# Mutating an antibody Fv against a Corynebacterium peptidase

Target, Corynebacterium peptidase: MPKLPRYATRAEIFDAAVLDTYAPVLDRFGERLDGLDVAIDLVPRMRLDSTTARWSDEVAADGPVPLGRLVPAGVDEAGSPTRPRLIIFRRPIEQRSTDRMDTEEWLRFVIARLVATYLNVAPEVIDPGFRWD

Starting Fv, each chain numbered sequentially: VH: EVQLVQSGAEVKKPGASVKVSCKASGYTSNRAVQHWVRQAPGQGLEWIGYINLRRGKPTYRRKFQGRVTMTADTSTSTVYMELSSLRSEDTAVYYCARGRGNLNLAAYWGQGTLVTVSS VL: DVQVTQSPSSLSASVGDRVTITCRSSQSDDDDDDLDFVSWYLHKPGKAPQLLIYEADFRSSGVPDRFSGSGSGTDFTLTISSLQPEDFATYYCQQRDEDLMTFGQGTKVEIK

A model of the two together, with the target as the first chain:
Amino acid sequence: MPKLPRYATRAEIFDAAVLDTYAPVLDRFGERLDGLDVAIDLVPRMRLDSTTARWSDEVAADGPVPLGRLVPAGVDEAGSPTRPRLIIFRRPIEQRSTDRMDTEEWLRFVIARLVATYLNVAPEVIDPGFRWD
Amino acid sequence: EVQLVQSGAEVKKPGASVKVSCKASGYTSNRAVQHWVRQAPGQGLEWIGYINLRRGKPTYRRKFQGRVTMTADTSTSTVYMELSSLRSEDTAVYYCARGRGNLNLAAYWGQGTLVTVSS
Amino acid sequence: DVQVTQSPSSLSASVGDRVTITCRSSQSDDDDDDLDFVSWYLHKPGKAPQLLIYEADFRSSGVPDRFSGSGSGTDFTLTISSLQPEDFATYYCQQRDEDLMTFGQGTKVEIK
């Protein structure tokens, strides 16, 4: 069903790009990703100390700046189980993008890196065109 | 690691055009953009626009729209800014700048090009 | 268009002083989620500007620890914890709003 014209906010445009980029990965790996939630946060709250520290494989980053992370399964304050989450940080990706195509390429990098960590495979398994530059 | 070398100083009359070049050497990201910034005498820094080097697409501040053209020649790693219909208030030092790695901001700067517009 | 205002416009300080410069932006008319990070630059006459801080609080490579950035939303701060002789310069904040880059008017830091 074609959508009626409407204005989208920048947040809604970004959210759509995340879903569009994630969809083929979800389609291909299906059941293996059933337990993984995807979330978007505006800014990261993590920092590296000095240039000698490196992020773990659970953080997708550009140098010291996180672009996304995996949060493992755990328990909330009420003791209820929580699902693992792939969190994408919107603002750093926007700061590295001049257009939607740039945004989508960053999202491909982040999603491939973090899904690969979640499934314990090489990123090229998730995205055969995966490159880190 | 990136070096930006700009063309030399220019003296122009009102109504003329000027074309400033900026040649890059060293490693650059495939997502690099190149900014142009100017400083008129006694004034602060003024952003003019940038060009997306991967797609050759410029974005200009509205004040300069219609008078500025930014182009890139990938075979020579050179970016150009042309400013037309020059006025005396266009007298300034013009800088090119590039981000470090994938950052869309101004980490590496050229040495500046003085453009003087006088009758 | 986002307007970016620095405070103060100038200040006089001595070597060893703690210096604080603020950068305030107007909100975008576009979307309340569109607030961008601030970058900070140092500029001396006859030299190219130098990036100090990007994305609000990350130091650029080679920038000494005495420089730090903070803030969020529309209010950002550059702090120099102990001013050195080479720090006498004009400082600019810069904010990105979508595709547009806007410099503040500058803060001149002079030797007392």

All structures and binding outcomes here are computed predictions, not experimental measurements.

## Light-chain D34->G + F58->I

Problem: Would dropping this design mean missing a better binder?

Solution: No, predicted binding is about the same. Light-chain G34 loses a backbone hydrogen bond to target R91, and I58 abandons the phenylalanine's packing against target R47, P64 and V65. The contacts don't explain this tolerance. The starting design remains the incumbent.

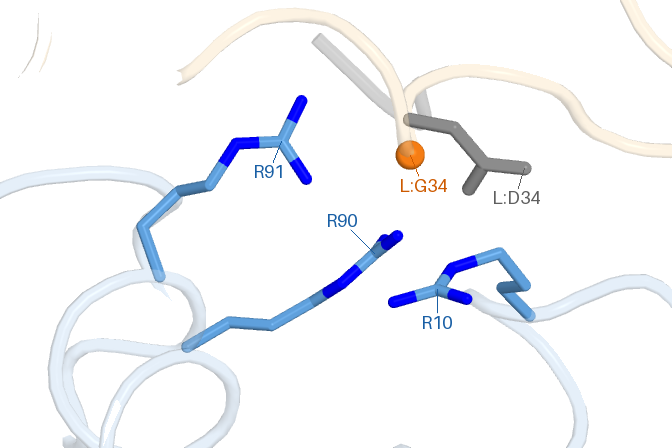
Light-chain D34->G, with the old side chain gray, the new orange, and target R10, R90 and R91 blue. The close-ups each come from a single predicted structure, whose polar contacts are dashed; a bond that most other predictions lack is treated as absent in the text.

## Heavy-chain L103->V + light-chain E98->N

Problem: What is the expected outcome of this pair?

Solution: Probably unchanged binding, so neither mutation is kept. In CDR-H3, heavy-chain 103 shifts its packing from target R96 to S97 and T98. Light-chain 98, previously without a steady partner, only grazes target R10.

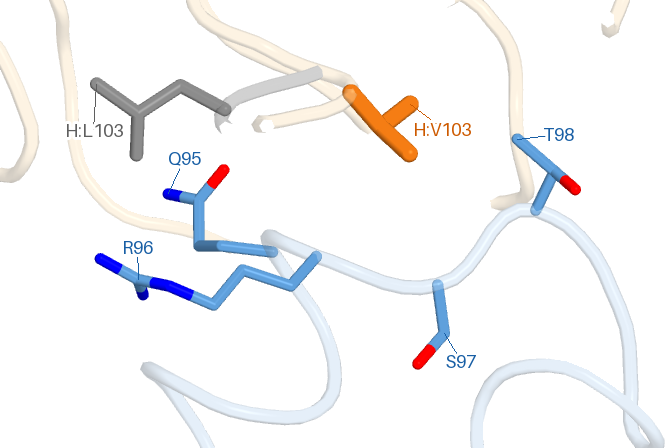
Heavy-chain L103->V overlaid on the new pose, with target Q95, R96, S97 and T98.

## Heavy-chain L103->N + light-chain D99->G

Problem: In the model, does this pair tighten or loosen the complex?

Solution: It loosens the modelled complex. Heavy-chain L103 rests against target R96 in the incumbent, and light-chain D99 brushes target T98. The mutant cannot be placed reliably, leaving the cause unclear.

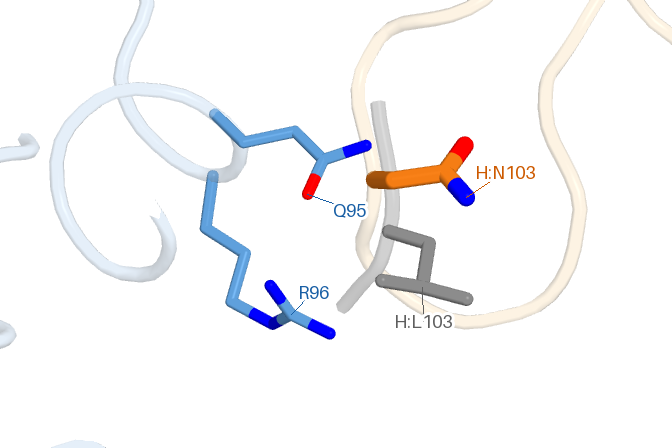
Heavy-chain L103->N, with target Q95 and R96.

## Heavy-chain G101->N

Problem: If built, would G101->N beat the incumbent?

Solution: Most likely yes, the model predicts, and it carries forward. The CDR-H3 glycine has no lasting contact, whereas asparagine lies against target W106. Reaching that broad aromatic ring plausibly outweighs the lost packing between heavy-chain L103 and target R96.

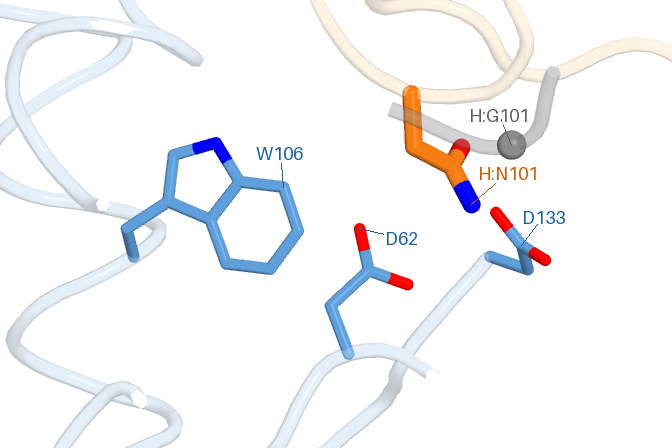
Heavy-chain G101->N overlaid on the new pose, with target D62, W106 and D133.

## Light-chain L35->Y + E55->H

Problem: Say what these mutations do to the interaction.

Solution: They greatly loosen the predicted interaction. In the incumbent, light-chain L35 skims target R91, while light-chain E55 meets target V65 and forms a salt bridge with R96. Removing that acid may be costly, but the new pose is uncertain and neither mutation is tested alone.

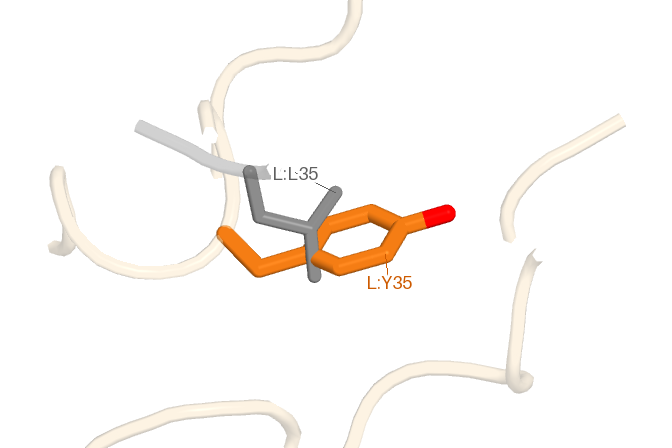
Light-chain L35->Y, with no target residue close enough to draw.

## Heavy-chain N52->K + L103->V

Problem: Label this design as gain, loss or neutral for binding.

Solution: A predicted gain, and both mutations join the incumbent. In CDR-H2, heavy-chain K52 keeps the hydrogen bond to target T98, packs against it, and adds salt bridges to target D99 and D102. Heavy-chain V103 retains contact with target T98 and adds R96. Lysine seems suited to this acidic patch, though either mutation could contribute.

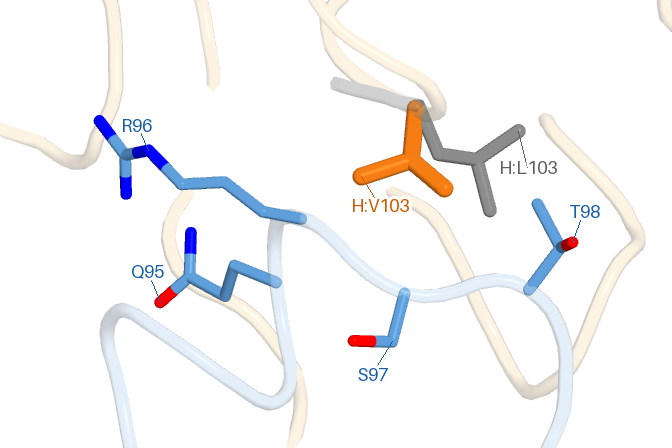
Heavy-chain L103->V, with target Q95, R96, S97 and T98.

## Heavy-chain R54->K + light-chain F58->I

Problem: Would leaving this pair out mean overlooking a better binder?

Solution: No, drop it; predicted binding declines sharply. Heavy-chain R54 bridges target D102 and E105, but lysine, lacking arginine's forked tip, holds only E105. Light-chain 58 goes from packing against target R47, P64 and V65 to merely grazing V65. Both losses may matter.

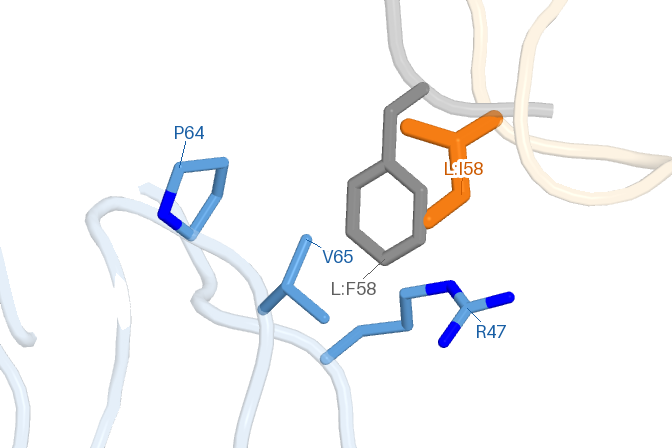
Light-chain F58->I, with target R47, P64 and V65.

## Light-chain F58->I + R96->Q

Problem: What binding outcome is expected here?

Solution: Probably diminished binding, by prediction. Light-chain I58 retains only target P64. Light-chain 96 trades hydrogen bonds to the backbone of target E94 and S97 for a faint touch on Q95. Target Q95 also loses contacts with light-chain D36 and F37, and new CDR-H3 contacts apparently fail to compensate.

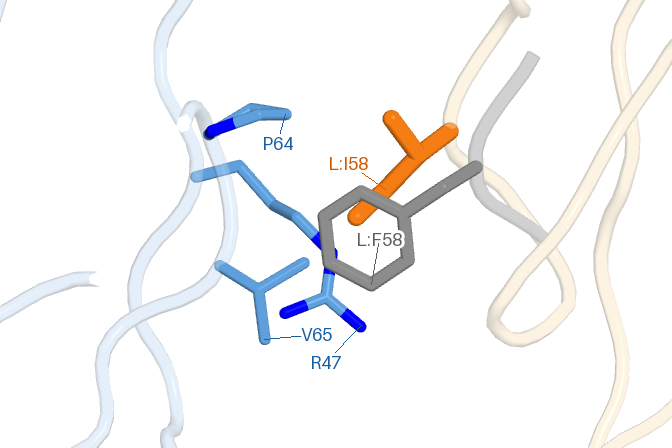
Light-chain F58->I beside target R47, P64 and V65.

## Heavy-chain N102->I + light-chain F37->T

Problem: Do these mutations tighten or loosen the modelled complex?

Solution: They tighten it in the model, and both are kept. Heavy-chain 102 rests against target R96 before and after. Light-chain F37 contacts target V43 and makes a backbone hydrogen bond to Q95; threonine nestles against target R91 and Q95, hydrogen-bonding to the latter.

Elsewhere, heavy-chain N101 reaches target D62, heavy-chain V103 pairs backbones with target Q95, and light-chain D31 forms a salt bridge with target R90. The loops may settle better, though neither mutation earns sole credit.

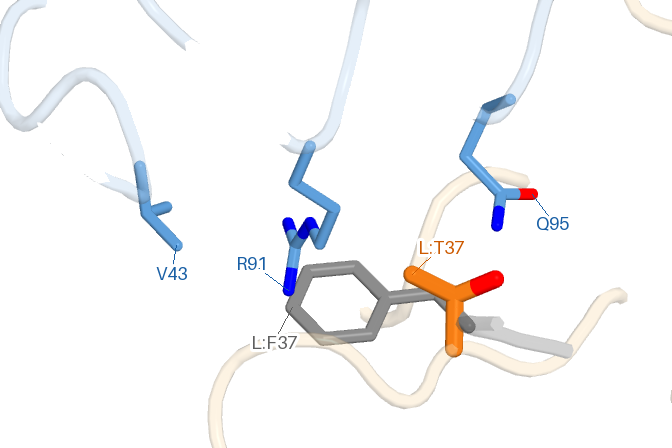
Light-chain F37->T, with target V43, R91 and Q95.

## Light-chain E98->N

Problem: Assuming E98->N were built, would it outperform the incumbent?

Solution: Probably not; it is predicted to fall short. This previously unengaged CDR-L3 position gains a hydrogen bond to target R10. Despite other additions, the newly acquired contacts of heavy-chain N101 and V103 and light-chain D31 disappear, suggesting an unfavorable shift in pose.

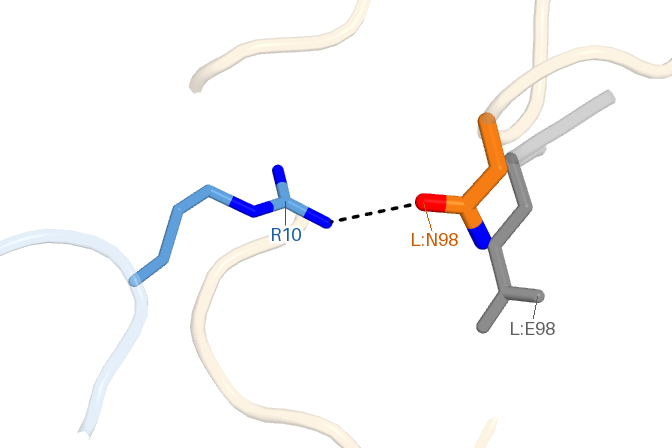
Light-chain E98->N, with target R10.

## Heavy-chain V33->F + light-chain D99->N

Problem: Say how this pair affects the interaction.

Solution: It loosens the computed interaction. Heavy-chain 33 has no steady target contact either way. Light-chain 99 goes from brushing target T98 to packing there and hydrogen-bonding to its backbone. However, light-chain D34 and T37 lose contacts with target R91, and T37 loses its hydrogen bond to target Q95, which may cost more.

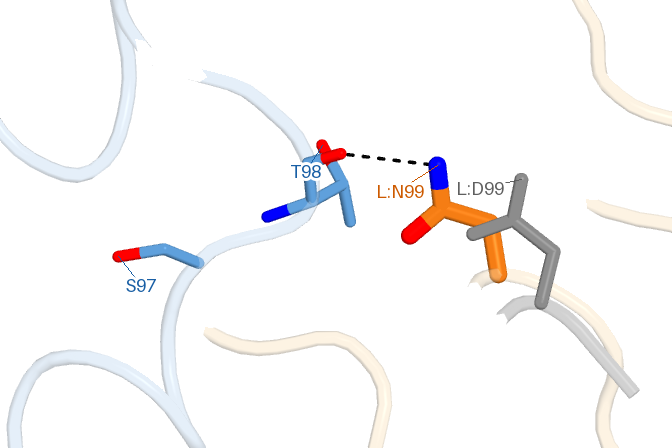
Light-chain D99->N, with target S97 and T98.

## Light-chain T37->D

Problem: Is T37->D a gain, a loss or neutral?

Solution: A large predicted loss. Threonine's hold on target R91 and Q95 dwindles to a glancing contact with Q95, and neighboring light-chain residues let go of target R90 and L42. Another charge in the already acidic CDR-L1 may displace the loop.

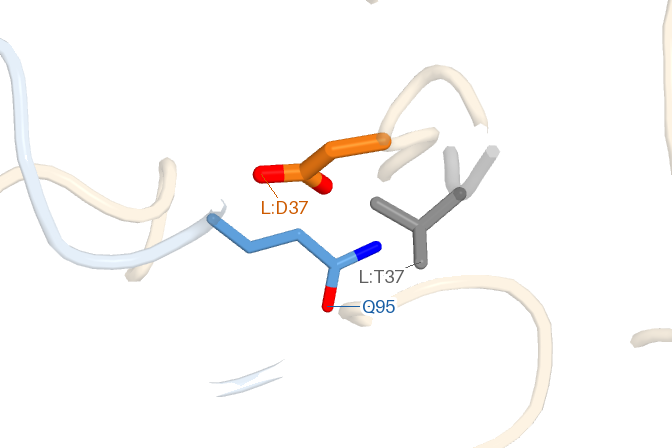
Light-chain T37->D overlaid on the new pose, with target Q95.

## Heavy-chain I102->P + light-chain D34->H

Problem: Would discarding this design sacrifice a better binder?

Solution: No; predicted binding declines. Heavy-chain P102 still meets target R96, but its neighbors lose the packing against target D62 and the backbone bond to Q95, perhaps because proline constrains CDR-H3. Light-chain H34 exchanges a backbone bond to target R91 for packing against L42 and a hydrogen bond to R90, and could also be responsible.

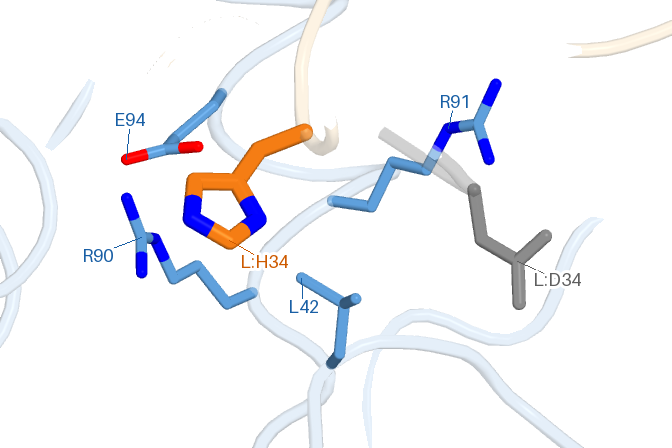
Light-chain D34->H overlaid on the new pose, with target L42, R90, R91 and E94.

## Light-chain L35->D

Problem: What is the expected outcome of L35->D?

Solution: Probably weaker binding, according to the model. Leucine lies against target R90 and R91, whereas aspartate scarcely reaches R91. Light-chain D30 gains a salt bridge to target R10, but light-chain D31 loses its bridge to target R90. The arginines' hydrocarbon stems may favor a nonpolar partner here.

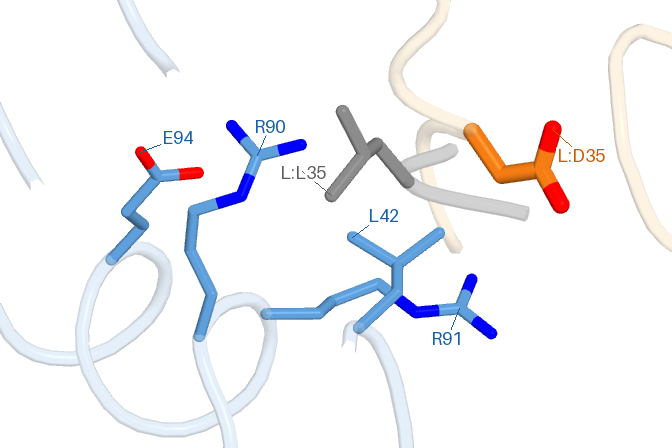
Light-chain L35->D, with target L42, R90, R91 and E94.

## Heavy-chain N52->K + G101->N + N102->I + L103->V + light-chain F37->T

The best design overall is predicted to bind far better than the start, with moderate confidence in its interface.

Its sequence: VH: EVQLVQSGAEVKKPGASVKVSCKASGYTSNRAVQHWVRQAPGQGLEWIGYIKLRRGKPTYRRKFQGRVTMTADTSTSTVYMELSSLRSEDTAVYYCARGRNIVNLAAYWGQGTLVTVSS VL: DVQVTQSPSSLSASVGDRVTITCRSSQSDDDDDDLDTVSWYLHKPGKAPQLLIYEADFRSSGVPDRFSGSGSGTDFTLTISSLQPEDFATYYCQQRDEDLMTFGQGTKVEIK

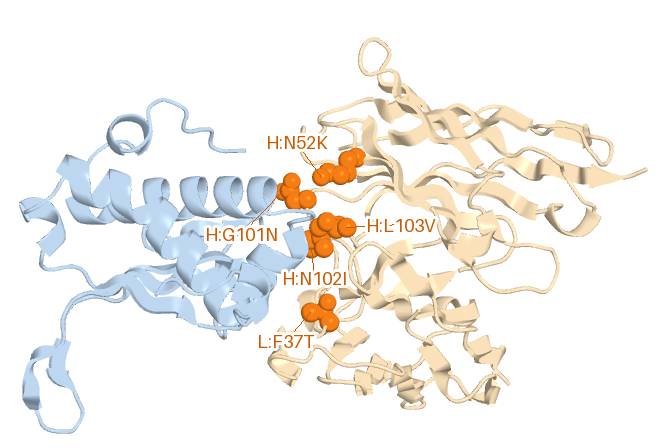
The final complex, with the target pale blue, the binder pale orange and mutated side chains as orange spheres.

The predictions favor positive side chains at heavy-chain K52, R54 and R55, facing target D99, D102 and E105. They favor heavy-chain N101 against target D62 and W106, followed by branched, nonpolar I102 and V103 along target Q95 to T98.

On the light chain, they favor nonpolar L35 and small, uncharged T37 near target R90, R91 and Q95, with acidic D31, E55 and D57 meeting target R90, R96 and R47 respectively. Light-chain R96, which bonds to the target backbone, and aromatic F58 seem worth retaining, although neither is tested alone and one design tolerates F58->I. The predictions argue against aspartate at light-chain 35 or 37, and against gaining a local hydrogen bond at the expense of contacts in neighboring loops.